# Fitting a nanobody to an HTH cro/C1-type protein

How does a binder grip a surface that mixes oily side chains, charged groups and exposed backbone? Each asks for something different: close packing, an opposite charge, or a well-aimed hydrogen bond. That is the problem posed by our site on an HTH cro/C1-type domain-containing protein, and the binder is a nanobody.

Target sequence: MDFDLGARLRALRLRHGLSQRELAKRAGVTNGTISMIEQNRTSPAVGSLKKVLDGFPIALSDFFASDFSSHQKIFFSKDELTELSEGKISYRQIGRDLTGKALQMLHEVYAPGADTGRSMLSHQGEEAGVVVKGKLEVTVGADRKVLSSGDAYYFESQRPHRFRCIGDEDAVIVSACTPPSF

Starting nanobody: QVQLQESGGGLVAAGGSLRLSCAASGNISSLLGIGWYRQAPGKERELVASINQYGYTDYADSVKGRFTISRDNAKNTVYLAMASLKPEDTAVYYCAAMRYATAKGEYLSPSAMDYWGQGTQVTVSS

Backbone model:
């Protein structure tokens, strides 16, 4: 198994705001047991690990399958970005699970004719983006502008907004929003 | 396929409380968010509350402070706790889920939802 069990348990515990003592109490094990597992000083049997995980609302299989270490991960190759969309707009997110994170960053590709639509977007937060390639028409409330390579936008996401690809090339954008909007 | 099943609707006096449940089943691991929508007779379906895959919530202004959306991952169930109910809250309430983004932040629009429940009636008497 090619993962760090101790780090994964620590990440899960910290995500739930628990001390080692609090987790041990919930799970019915000793404080030392939690500490030794998290330090990789012991390899628990499956039954022991299940007993520890009973302190969380998670199945044993999900613990192994889930990417709890995503908020500890720093570097992402292009193949590790998470595609969130289907259709003319590609949204590739840095990281898979943004639980507890303030920042969502996307690599966006708008194919020619891509349009978020006349029913303008509006949601909580702030967002900004830089056009890397192509031309993107950005509408925010009554303000509208076609942005090209190097140009940027920044606005409160509650303002009605719309993005539309202009011309015959893909529009490529690197964007951020806070909090994660989807 | 994803299936959504609402429960918990009914008749309640003004000022009362209800809790709606939306149980999700099927291939639910890729859902980006789940929301509650409502439709009163003769009106458009409107967002009430949503919770995304990361636990961030949003509410219609008309229900802020009175309604709370929450999620129980162990039961694959999303709840809408409704307090201080008013006659204008009378509607059919629908659970809906988004699997694919078509635009960032679009999950607040009914047209962005990929799956819908059958709806549950909430009636608030004066």
């Amino acid at each position: 198994m090619d993962f760090d069990l101790g780090a994964r348990l620590r990440a899960l515990r910290l995500r739930h705001g628990l001390s080692q003592r609090e987790l041990a109490k919930r799970a019915g094990v000793t404080n030392g047991t939690i500490s030794m597992i998290e330090q990789n000083r012991t390899s628990p049997a499956v039954g022991s690990l299940k007993k520890v995980l009973d302190g969380f609302p998670i199945a044993l299989s999900d613990f192994f399958a889930s990417d709890f270490s995503s908020h500890q991960k720093i570097f992402f190759s292009k193949d590790e970005l998470t595609e969130l969309s289907e259709g003319k707009i590609s949204y590739r997110q840095i990281g898979r699970d943004l639980t507890g994170k303030a920042l969502q960053m996307l690599h966006e590709v708008y194919a020619p004719g891509a349009d978020t639509g006349r029913s303008m977007l509006s949601h909580q937060g702030e967002e900004a983006g830089v056009v890397v390639k192509g031309k993107l028409e950005v509408t925010v409330g009554a303000d509208r502008k076609v942005l090209s390579s190097g140009d940027a936008y920044y606005f409160e996401s509650q303002r009605p907004h719309r993005f539309r690809c202009i011309g015959d090339e893909d529009a490529v954008i690197v964007s951020a929003c806070t909090p994660p909007s989807f | 396929q994803v299936q959504l099943q609402e429960s918990g609707g009914g008749l309640v006096a003004a000022g009362g409380s209800l809790r709606l449940s939306c149980a999700a089943s099927g291939n639910i691991s890729s859902l980006l968010g789940i929301g509650w929508y409502r439709q009163a007779p003769g009106k458009e379906r409107e967002l009430v509350a949503s919770i995304n895959q990361y636990g961030y919530t949003d509410y219609a202004d008309s229900v802020k402070g009175r309604f709370t959306i929450s999620r129980d991952n162990a039961k694959n169930t999303v709840y809408l706790a409704m307090a201080s109910l008013k006659p204008e809250d009378t509607a059919v309430y629908y659970c809906a889920a988004m699997r694919y983004a078509t635009a960032k932040g679009e999950y607040l629009s009914p047209s962005a939802m990929d799956y819908w429940g059958q709806g549950t009636q909430v009636t608030v008497s004066s």

Numbering runs sequentially along each chain, not by an antibody scheme. Every structure and binding verdict here comes from computation, not measurement. Each design mutates the best one so far, the incumbent, and is compared with it.

## Gly105 to Ala

Problem: Is Gly105 to Ala, in the binder's CDR3 loop, predicted to improve on the starting design?

Solution: No, it is a step backward. Gly105 brushes the target's His123, Ser181 and Phe182, while the alanine design has no reliable pose. The loop may need glycine's small size or backbone freedom here.

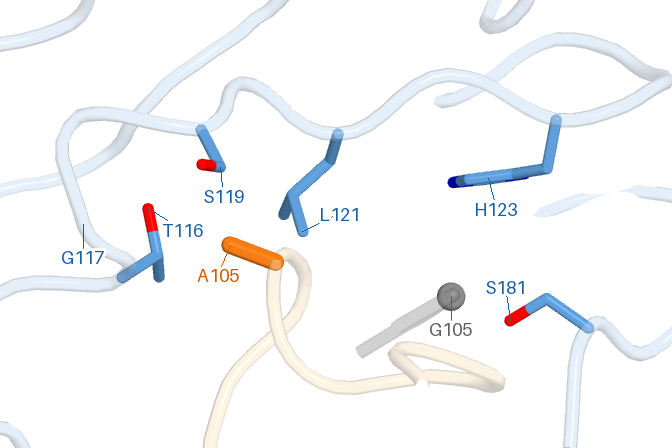
Gly105 to Ala overlaid on the earlier pose near Leu121, His123 and Ser181, with the old side chain gray, the new one orange and target residues blue. Here and below, any dashes link polar atoms that lie close in one sampled model; only those that persist from model to model count as bonds in the text.

## Ala101 to Gln

Problem: What happens to predicted affinity when CDR3's Ala101 becomes Gln?

Solution: It falls. Ala101 forms backbone-to-backbone hydrogen bonds with the target's Leu84 and Glu86 and rests against Ser85 and Phe182. Glutamine yields no convincing pose, perhaps because such close backbone pairing leaves little room for a longer side chain.

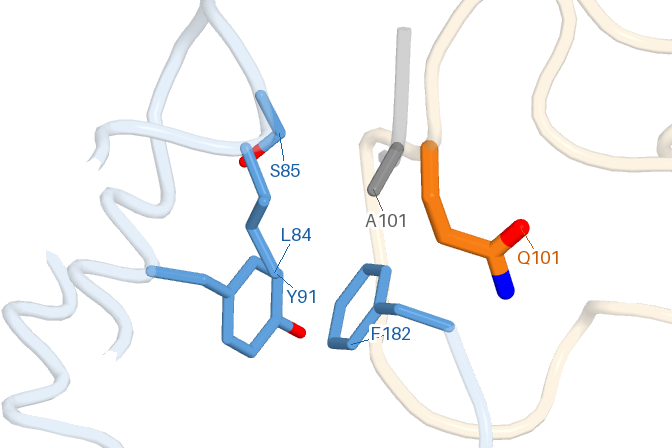
Ala101 to Gln beside the target's Leu84, Ser85, Tyr91 and Phe182.

## Glu106 to Arg

Problem: Could Glu106 to Arg, in CDR3, boost binding?

Solution: Yes, binding is predicted to strengthen. Glutamate lies against the target's Leu121, whereas arginine only grazes Ser122 and His123. Those contacts do not explain the gain, though shedding a negative charge near an acidic part of the target may help. Arg106 carries forward.

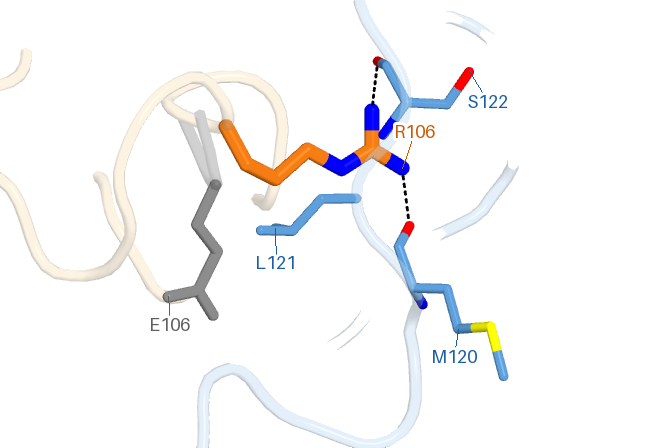
Glu106 to Arg near the target's Met120, Leu121 and Ser122.

## Tyr107 to Trp

Problem: Is Tyr107 to Trp, in CDR3, predicted to beat the incumbent?

Solution: No, the two are roughly equal. Tyrosine has no consistent target contact in this incumbent, and the larger ring just skims the target's Ser181. The binder's Arg106 gains a hydrogen bond to the backbone of Thr116, without evident benefit. Tyr107 stays.

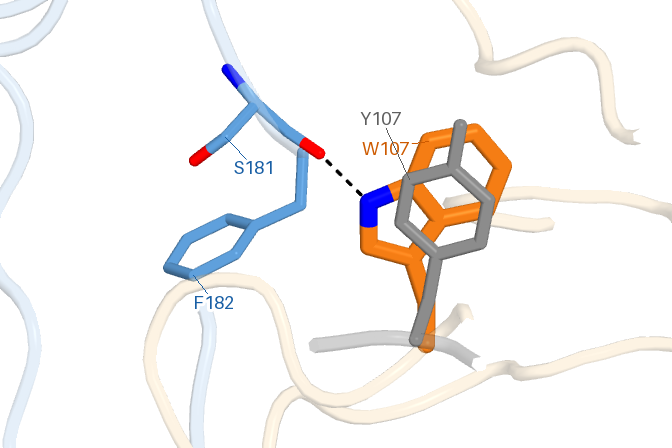
Tyr107 to Trp beside the target's Ser181 and Phe182.

## Leu32 to Met and Leu108 to Ile

Problem: How does predicted affinity respond to Leu32 to Met in CDR1 together with Leu108 to Ile in CDR3?

Solution: It drops. Leu32 lightly touches the target's Leu84 and Phe182, and Leu108 has no persistent contact here. The double mutant cannot be placed with confidence. Both swaps keep the hydrophobic character, so shape may matter, but neither can be blamed individually.

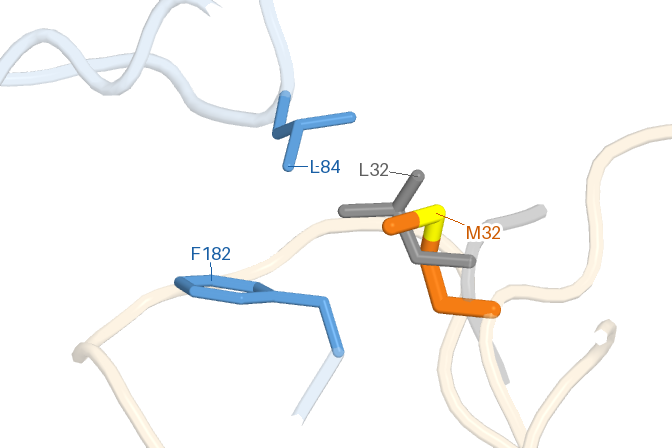
Leu32 to Met near the target's Leu84 and Phe182.

## Asn52 to Pro

Problem: Might Asn52 to Pro, in CDR2, tighten binding?

Solution: No, weaker binding is expected. Asn52 hydrogen-bonds to the backbone of the target's Pro180 and packs against Phe182. Proline cannot donate a hydrogen bond and restricts the backbone, either of which could explain why no dependable pose emerges.

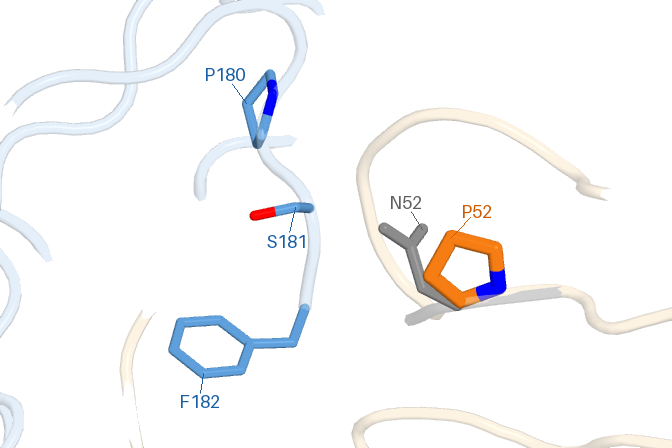
Asn52 to Pro overlaid on the earlier pose, by the target's Pro180, Ser181 and Phe182.

## Tyr54 to His

Problem: Does Tyr54 to His, in CDR2, make a better predicted binder?

Solution: No, it is about level. Tyr54 hydrogen-bonds to the target's Gln93 and lies across Asp97, Leu98, Thr99, Pro180 and Phe182. Histidine keeps the Asp97 and Leu98 packing and bonds instead to the backbones of Leu98 and Phe182, while the binder's Leu32 settles against Phe182. One polar ring apparently can stand in for another. Tyr54 stays.

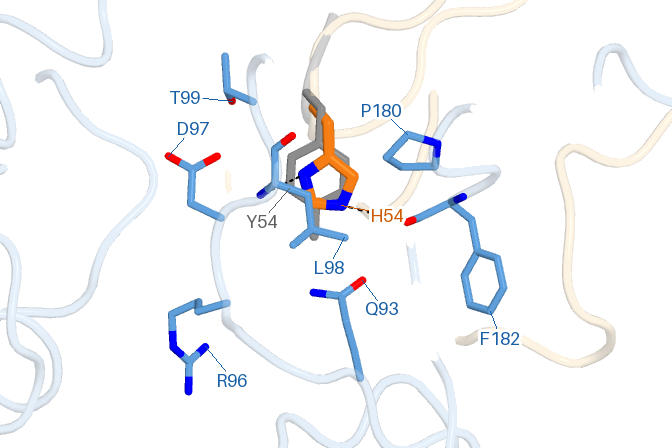
Tyr54 to His among the target's Gln93, Asp97, Leu98, Thr99, Pro180 and Phe182.

## Tyr100 to Leu

Problem: Where does predicted affinity go when CDR3's Tyr100 becomes Leu?

Solution: It holds steady. Tyrosine packs against the target's Ser85 and Glu86, leucine against Glu86 alone. The pose shifts: the binder's Arg106 gains a salt bridge to Glu127 and packing on Phe182, while Ala103 leaves Leu121 and Lys104 leaves Phe182. These changes may cancel out, and Tyr100 remains.

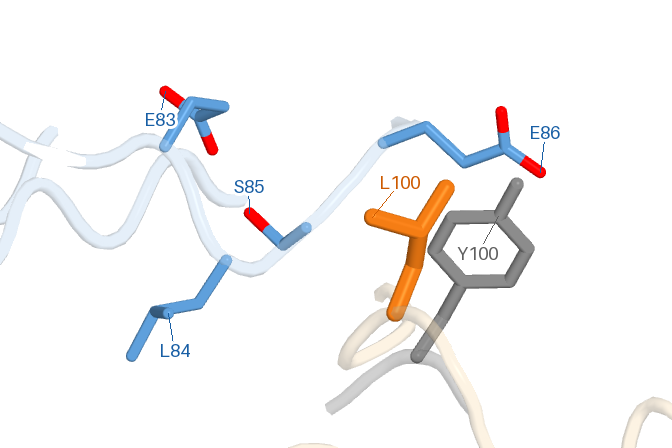
Tyr100 to Leu beside the target's Leu84, Ser85 and Glu86.

## Thr102 to Arg

Problem: Could Thr102 to Arg, in CDR3, strengthen binding?

Solution: Yes, the prediction improves. Both residues make only glancing contact with the target's Ile89 and Tyr91, and the binder's Ala101 loses its packing on Ser85. The contacts leave the gain unexplained, although longer-range attraction to the site's glutamates is possible. Arg102 joins the incumbent.

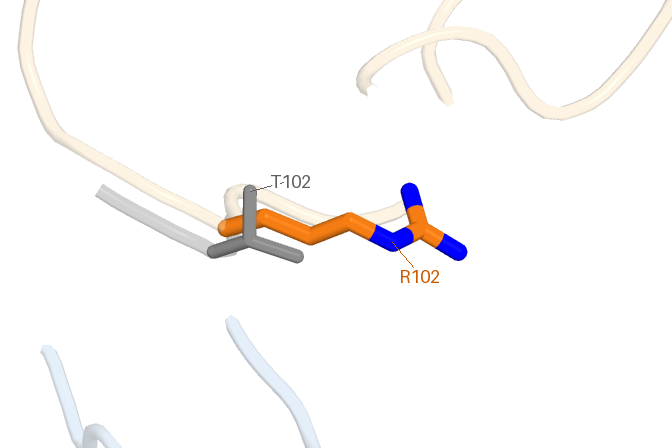
Thr102 to Arg, with no target residue close enough to be drawn.

## Tyr54 to Leu

Problem: Is Tyr54 to Leu predicted to outdo the incumbent?

Solution: No, it falls behind. Leucine still packs against the target's Leu98, Thr99, Pro180 and Phe182, but loses the Asp97 contact and tyrosine's hydrogen bonds to Gln93 and the Arg96 backbone. The pose moves, and the binder's Asn52 loses its bond to Pro180. Given histidine's result, this position seems to want a ring that can hydrogen-bond.

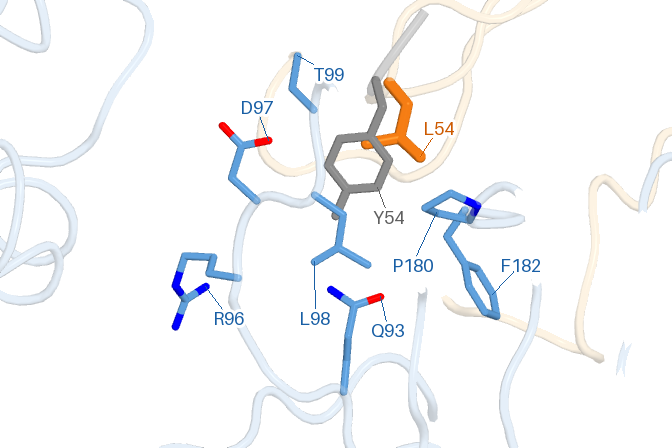
Tyr54 to Leu among the target's Gln93, Arg96, Leu98, Thr99, Pro180 and Phe182.

## Gln53 to Arg and Arg106 to Gly

Problem: What happens to predicted affinity with Gln53 to Arg in CDR2 and Arg106 to Gly in CDR3?

Solution: It rises. Gln53 only grazes the target's Pro57 and Phe182, whereas Arg53 packs against Phe182. Position 106 trades packing on His123 for a light touch on Leu121, and the backbone of the binder's Thr57 gains a hydrogen bond to Gln124. The credit cannot be divided, and both mutations carry forward.

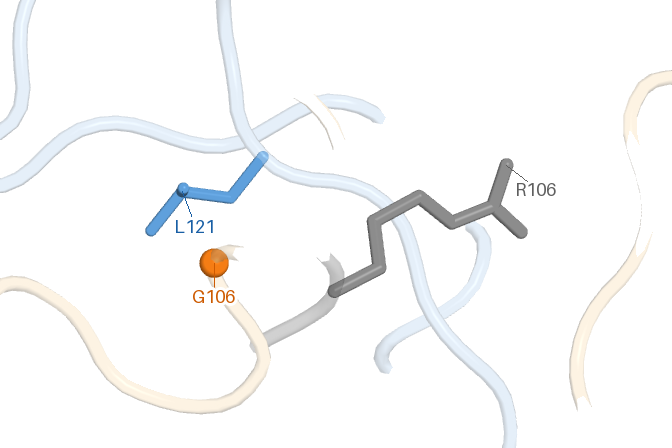
Arg106 to Gly near the target's Leu121, with the old binder overlaid on the new pose.

## Asn52 to Phe and Arg53 to Trp

Problem: Could Asn52 to Phe with Arg53 to Trp boost binding?

Solution: No, predicted binding is far weaker. Both original residues pack against the target's Phe182, and Asn52 bonds to the Pro180 backbone. The mutant has no credible pose. Two bulky rings may crowd this spot, and phenylalanine's side chain cannot make that bond, but their effects are inseparable here.

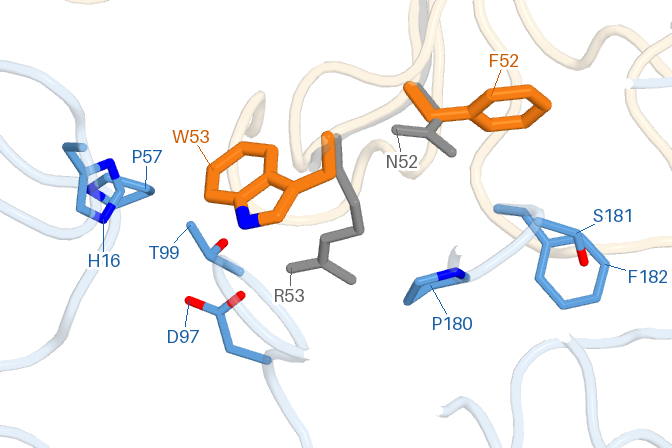
Asn52 to Phe and Arg53 to Trp overlaid on the earlier pose, near the target's Pro57, Pro180 and Phe182.

## Tyr100 to Arg and Ala103 to Gly

Problem: Are Tyr100 to Arg and Ala103 to Gly, both in CDR3, a predicted improvement?

Solution: No, they are a setback. Arg100 forms a salt bridge with the target's Glu86 but gives up Ser85. Ala103 packs against Thr116 and Leu121, which glycine hardly reaches. Elsewhere, the binder's Tyr107 and Leu108 gain packing while Asn52 and Asp58 lose some. The new salt bridge is evidently not enough.

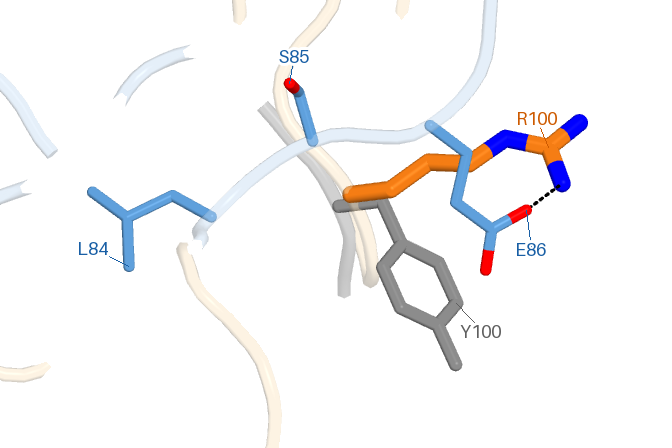
Tyr100 to Arg, from the double mutant, beside the target's Leu84, Ser85 and Glu86.

## Tyr100 to Arg alone

Problem: What does Tyr100 to Arg do to predicted affinity by itself?

Solution: It lowers it. Arginine keeps the packing on the target's Glu86 but loses Ser85 and forms no salt bridge. The binder's Ala101 and Tyr107 gain hydrogen bonds to the backbones of Glu86 and Ser181, while Asn52 loses packing on Phe182 and Ala101 on Leu84. Since leucine is tolerated, position 100 may prefer an uncharged, largely hydrophobic side chain.

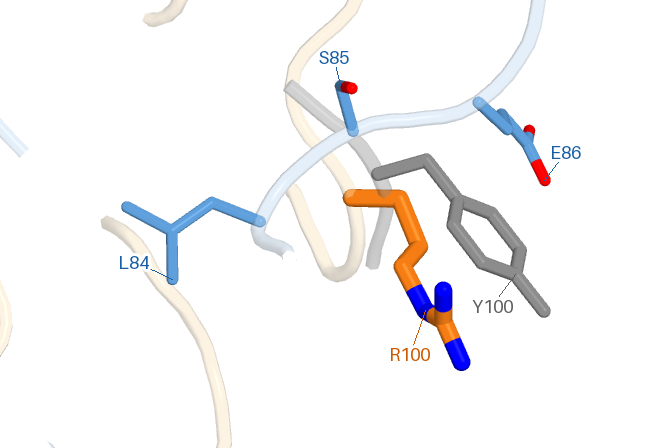
Tyr100 to Arg as a single mutation, beside the target's Leu84, Ser85 and Glu86.

## Tyr107 to Trp on the current incumbent

Problem: Could Tyr107 to Trp boost binding in this background?

Solution: Yes, tighter binding is predicted. Tyrosine skims the target's Ser181 and Phe182, whereas tryptophan hydrogen-bonds to the Ser181 backbone, though the binder's Thr57 loses its bond to Gln124. The same mutation was neutral earlier, so the intervening changes may let the ring sit better. Trp107 is kept.

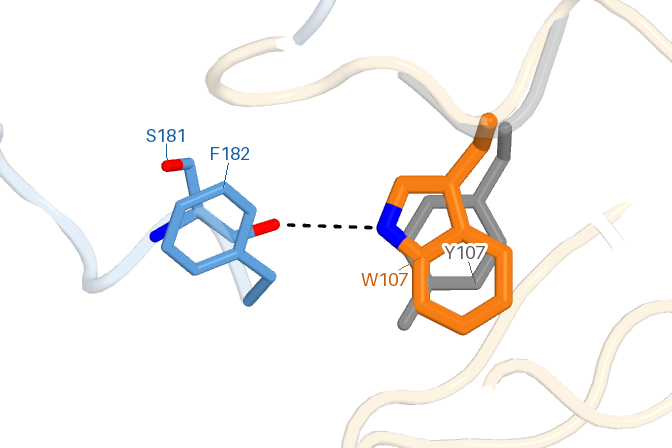
Tyr107 to Trp in the newer background, by the target's Ser181 and Phe182.

## Gly106 to Asn

Problem: Is Gly106 to Asn predicted to improve on the incumbent?

Solution: No, they come out about even. Glycine grazes the target's Leu121, while asparagine packs against it and bonds to the Ser119 backbone. The binder's Thr57 regains Gln124 and Lys104 reaches Leu121, but Ala103 loses Leu121 and Lys104 loses Leu106. This looks like an even trade, and Gly106 stays.

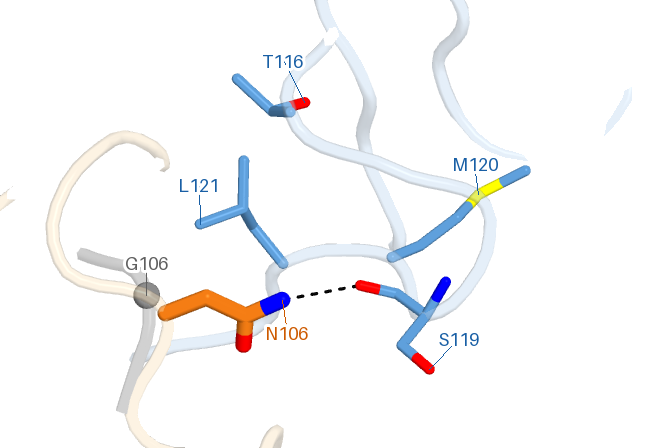
Gly106 to Asn near the target's Thr116, Ser119, Met120 and Leu121.

## Arg53 to Gly

Problem: How does predicted affinity change when Arg53 becomes Gly?

Solution: It falls sharply. In this incumbent, arginine only brushes the target's Leu84, Gln93, Arg96 and Thr99, and glycine just Thr99. The binder's Trp107 loses its Ser181 bond, and framework residue Ala74 meets the target's Glu22. Such light contacts hardly explain so large a drop; lost charge or a floppier CDR2 may contribute.

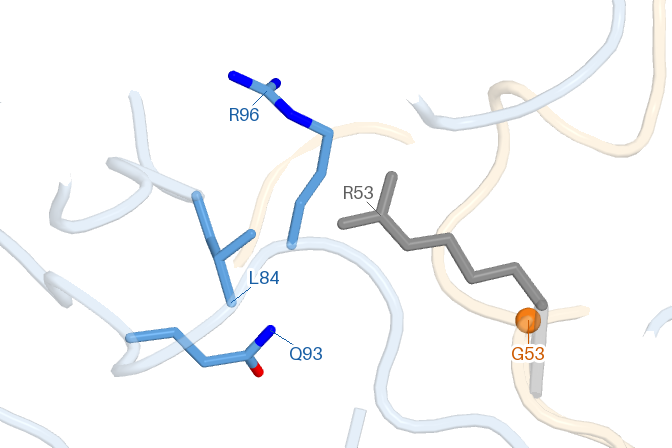
Arg53 to Gly near the target's Leu84, Gln93 and Arg96.

## Arg53 to Tyr

Problem: Might Arg53 to Tyr strengthen binding?

Solution: No, predicted binding weakens. Tyrosine exchanges arginine's light contacts for packing against the target's Pro57, and the binder's Thr57 bonds to Gln124. Bulk alone apparently does not replace arginine, whose charge or flexible reach may be what counts.

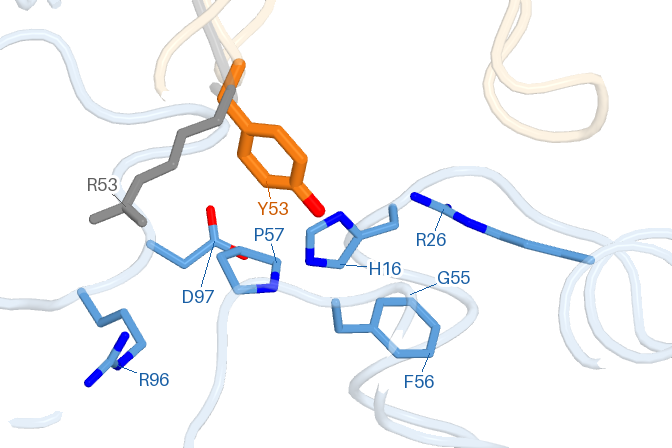
Arg53 to Tyr near the target's Arg26, Gly55, Pro57 and Arg96.

## What this target wants

The best design differs from the start by Gln53 to Arg, Thr102 to Arg, Glu106 to Gly and Tyr107 to Trp. It is predicted to bind far better, with a confidently modelled interface.

Final nanobody: QVQLQESGGGLVAAGGSLRLSCAASGNISSLLGIGWYRQAPGKERELVASINRYGYTDYADSVKGRFTISRDNAKNTVYLAMASLKPEDTAVYYCAAMRYARAKGGWLSPSAMDYWGQGTQVTVSS

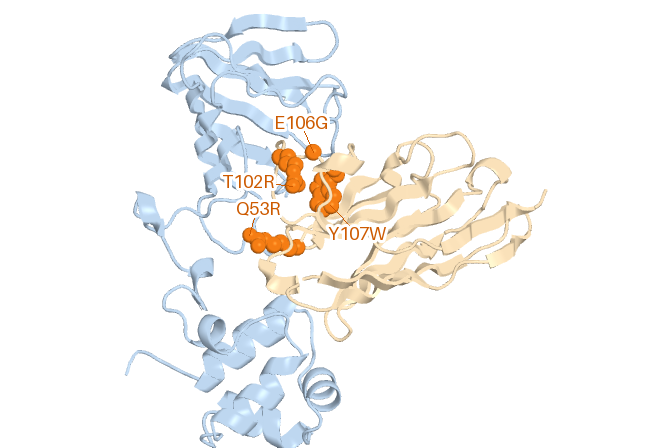
The final complex, with the target pale blue, the binder pale orange and the side chains that differ from the start as orange spheres.

In the model, CDR3 centers on the binder's Lys104. It forms salt bridges with the target's Glu108 and Glu127, hydrogen-bonds to Tyr91, Tyr153 and Ser175, and packs against Leu106, Phe163 and Phe182. In CDR2, Tyr56 rests on the target's Pro179 and Pro180 and bonds to the Lys101 backbone, while Asp58 bonds to the Gln124 backbone. None of these three binder residues is mutated here, so their importance is inferred from contacts.

Around them, the predictions favor small residues in CDR3: alanine at 101, glycine at 105 and, less certainly, alanine at 103. They favor asparagine at 52, a hydrogen-bonding ring at 54, tyrosine or leucine at 100 and, in the final background, tryptophan at 107. Arginine is preferred at 53 and 102 despite sparse contacts, and 106 accepts glycine or asparagine.

The predictions disfavor proline at 52, paired bulky rings at 52 and 53, glycine or tyrosine at 53, leucine at 54 and glutamate at 106. They also disfavor arginine at 100, even beside the target's Glu86, so positive charge appears to help only in particular places.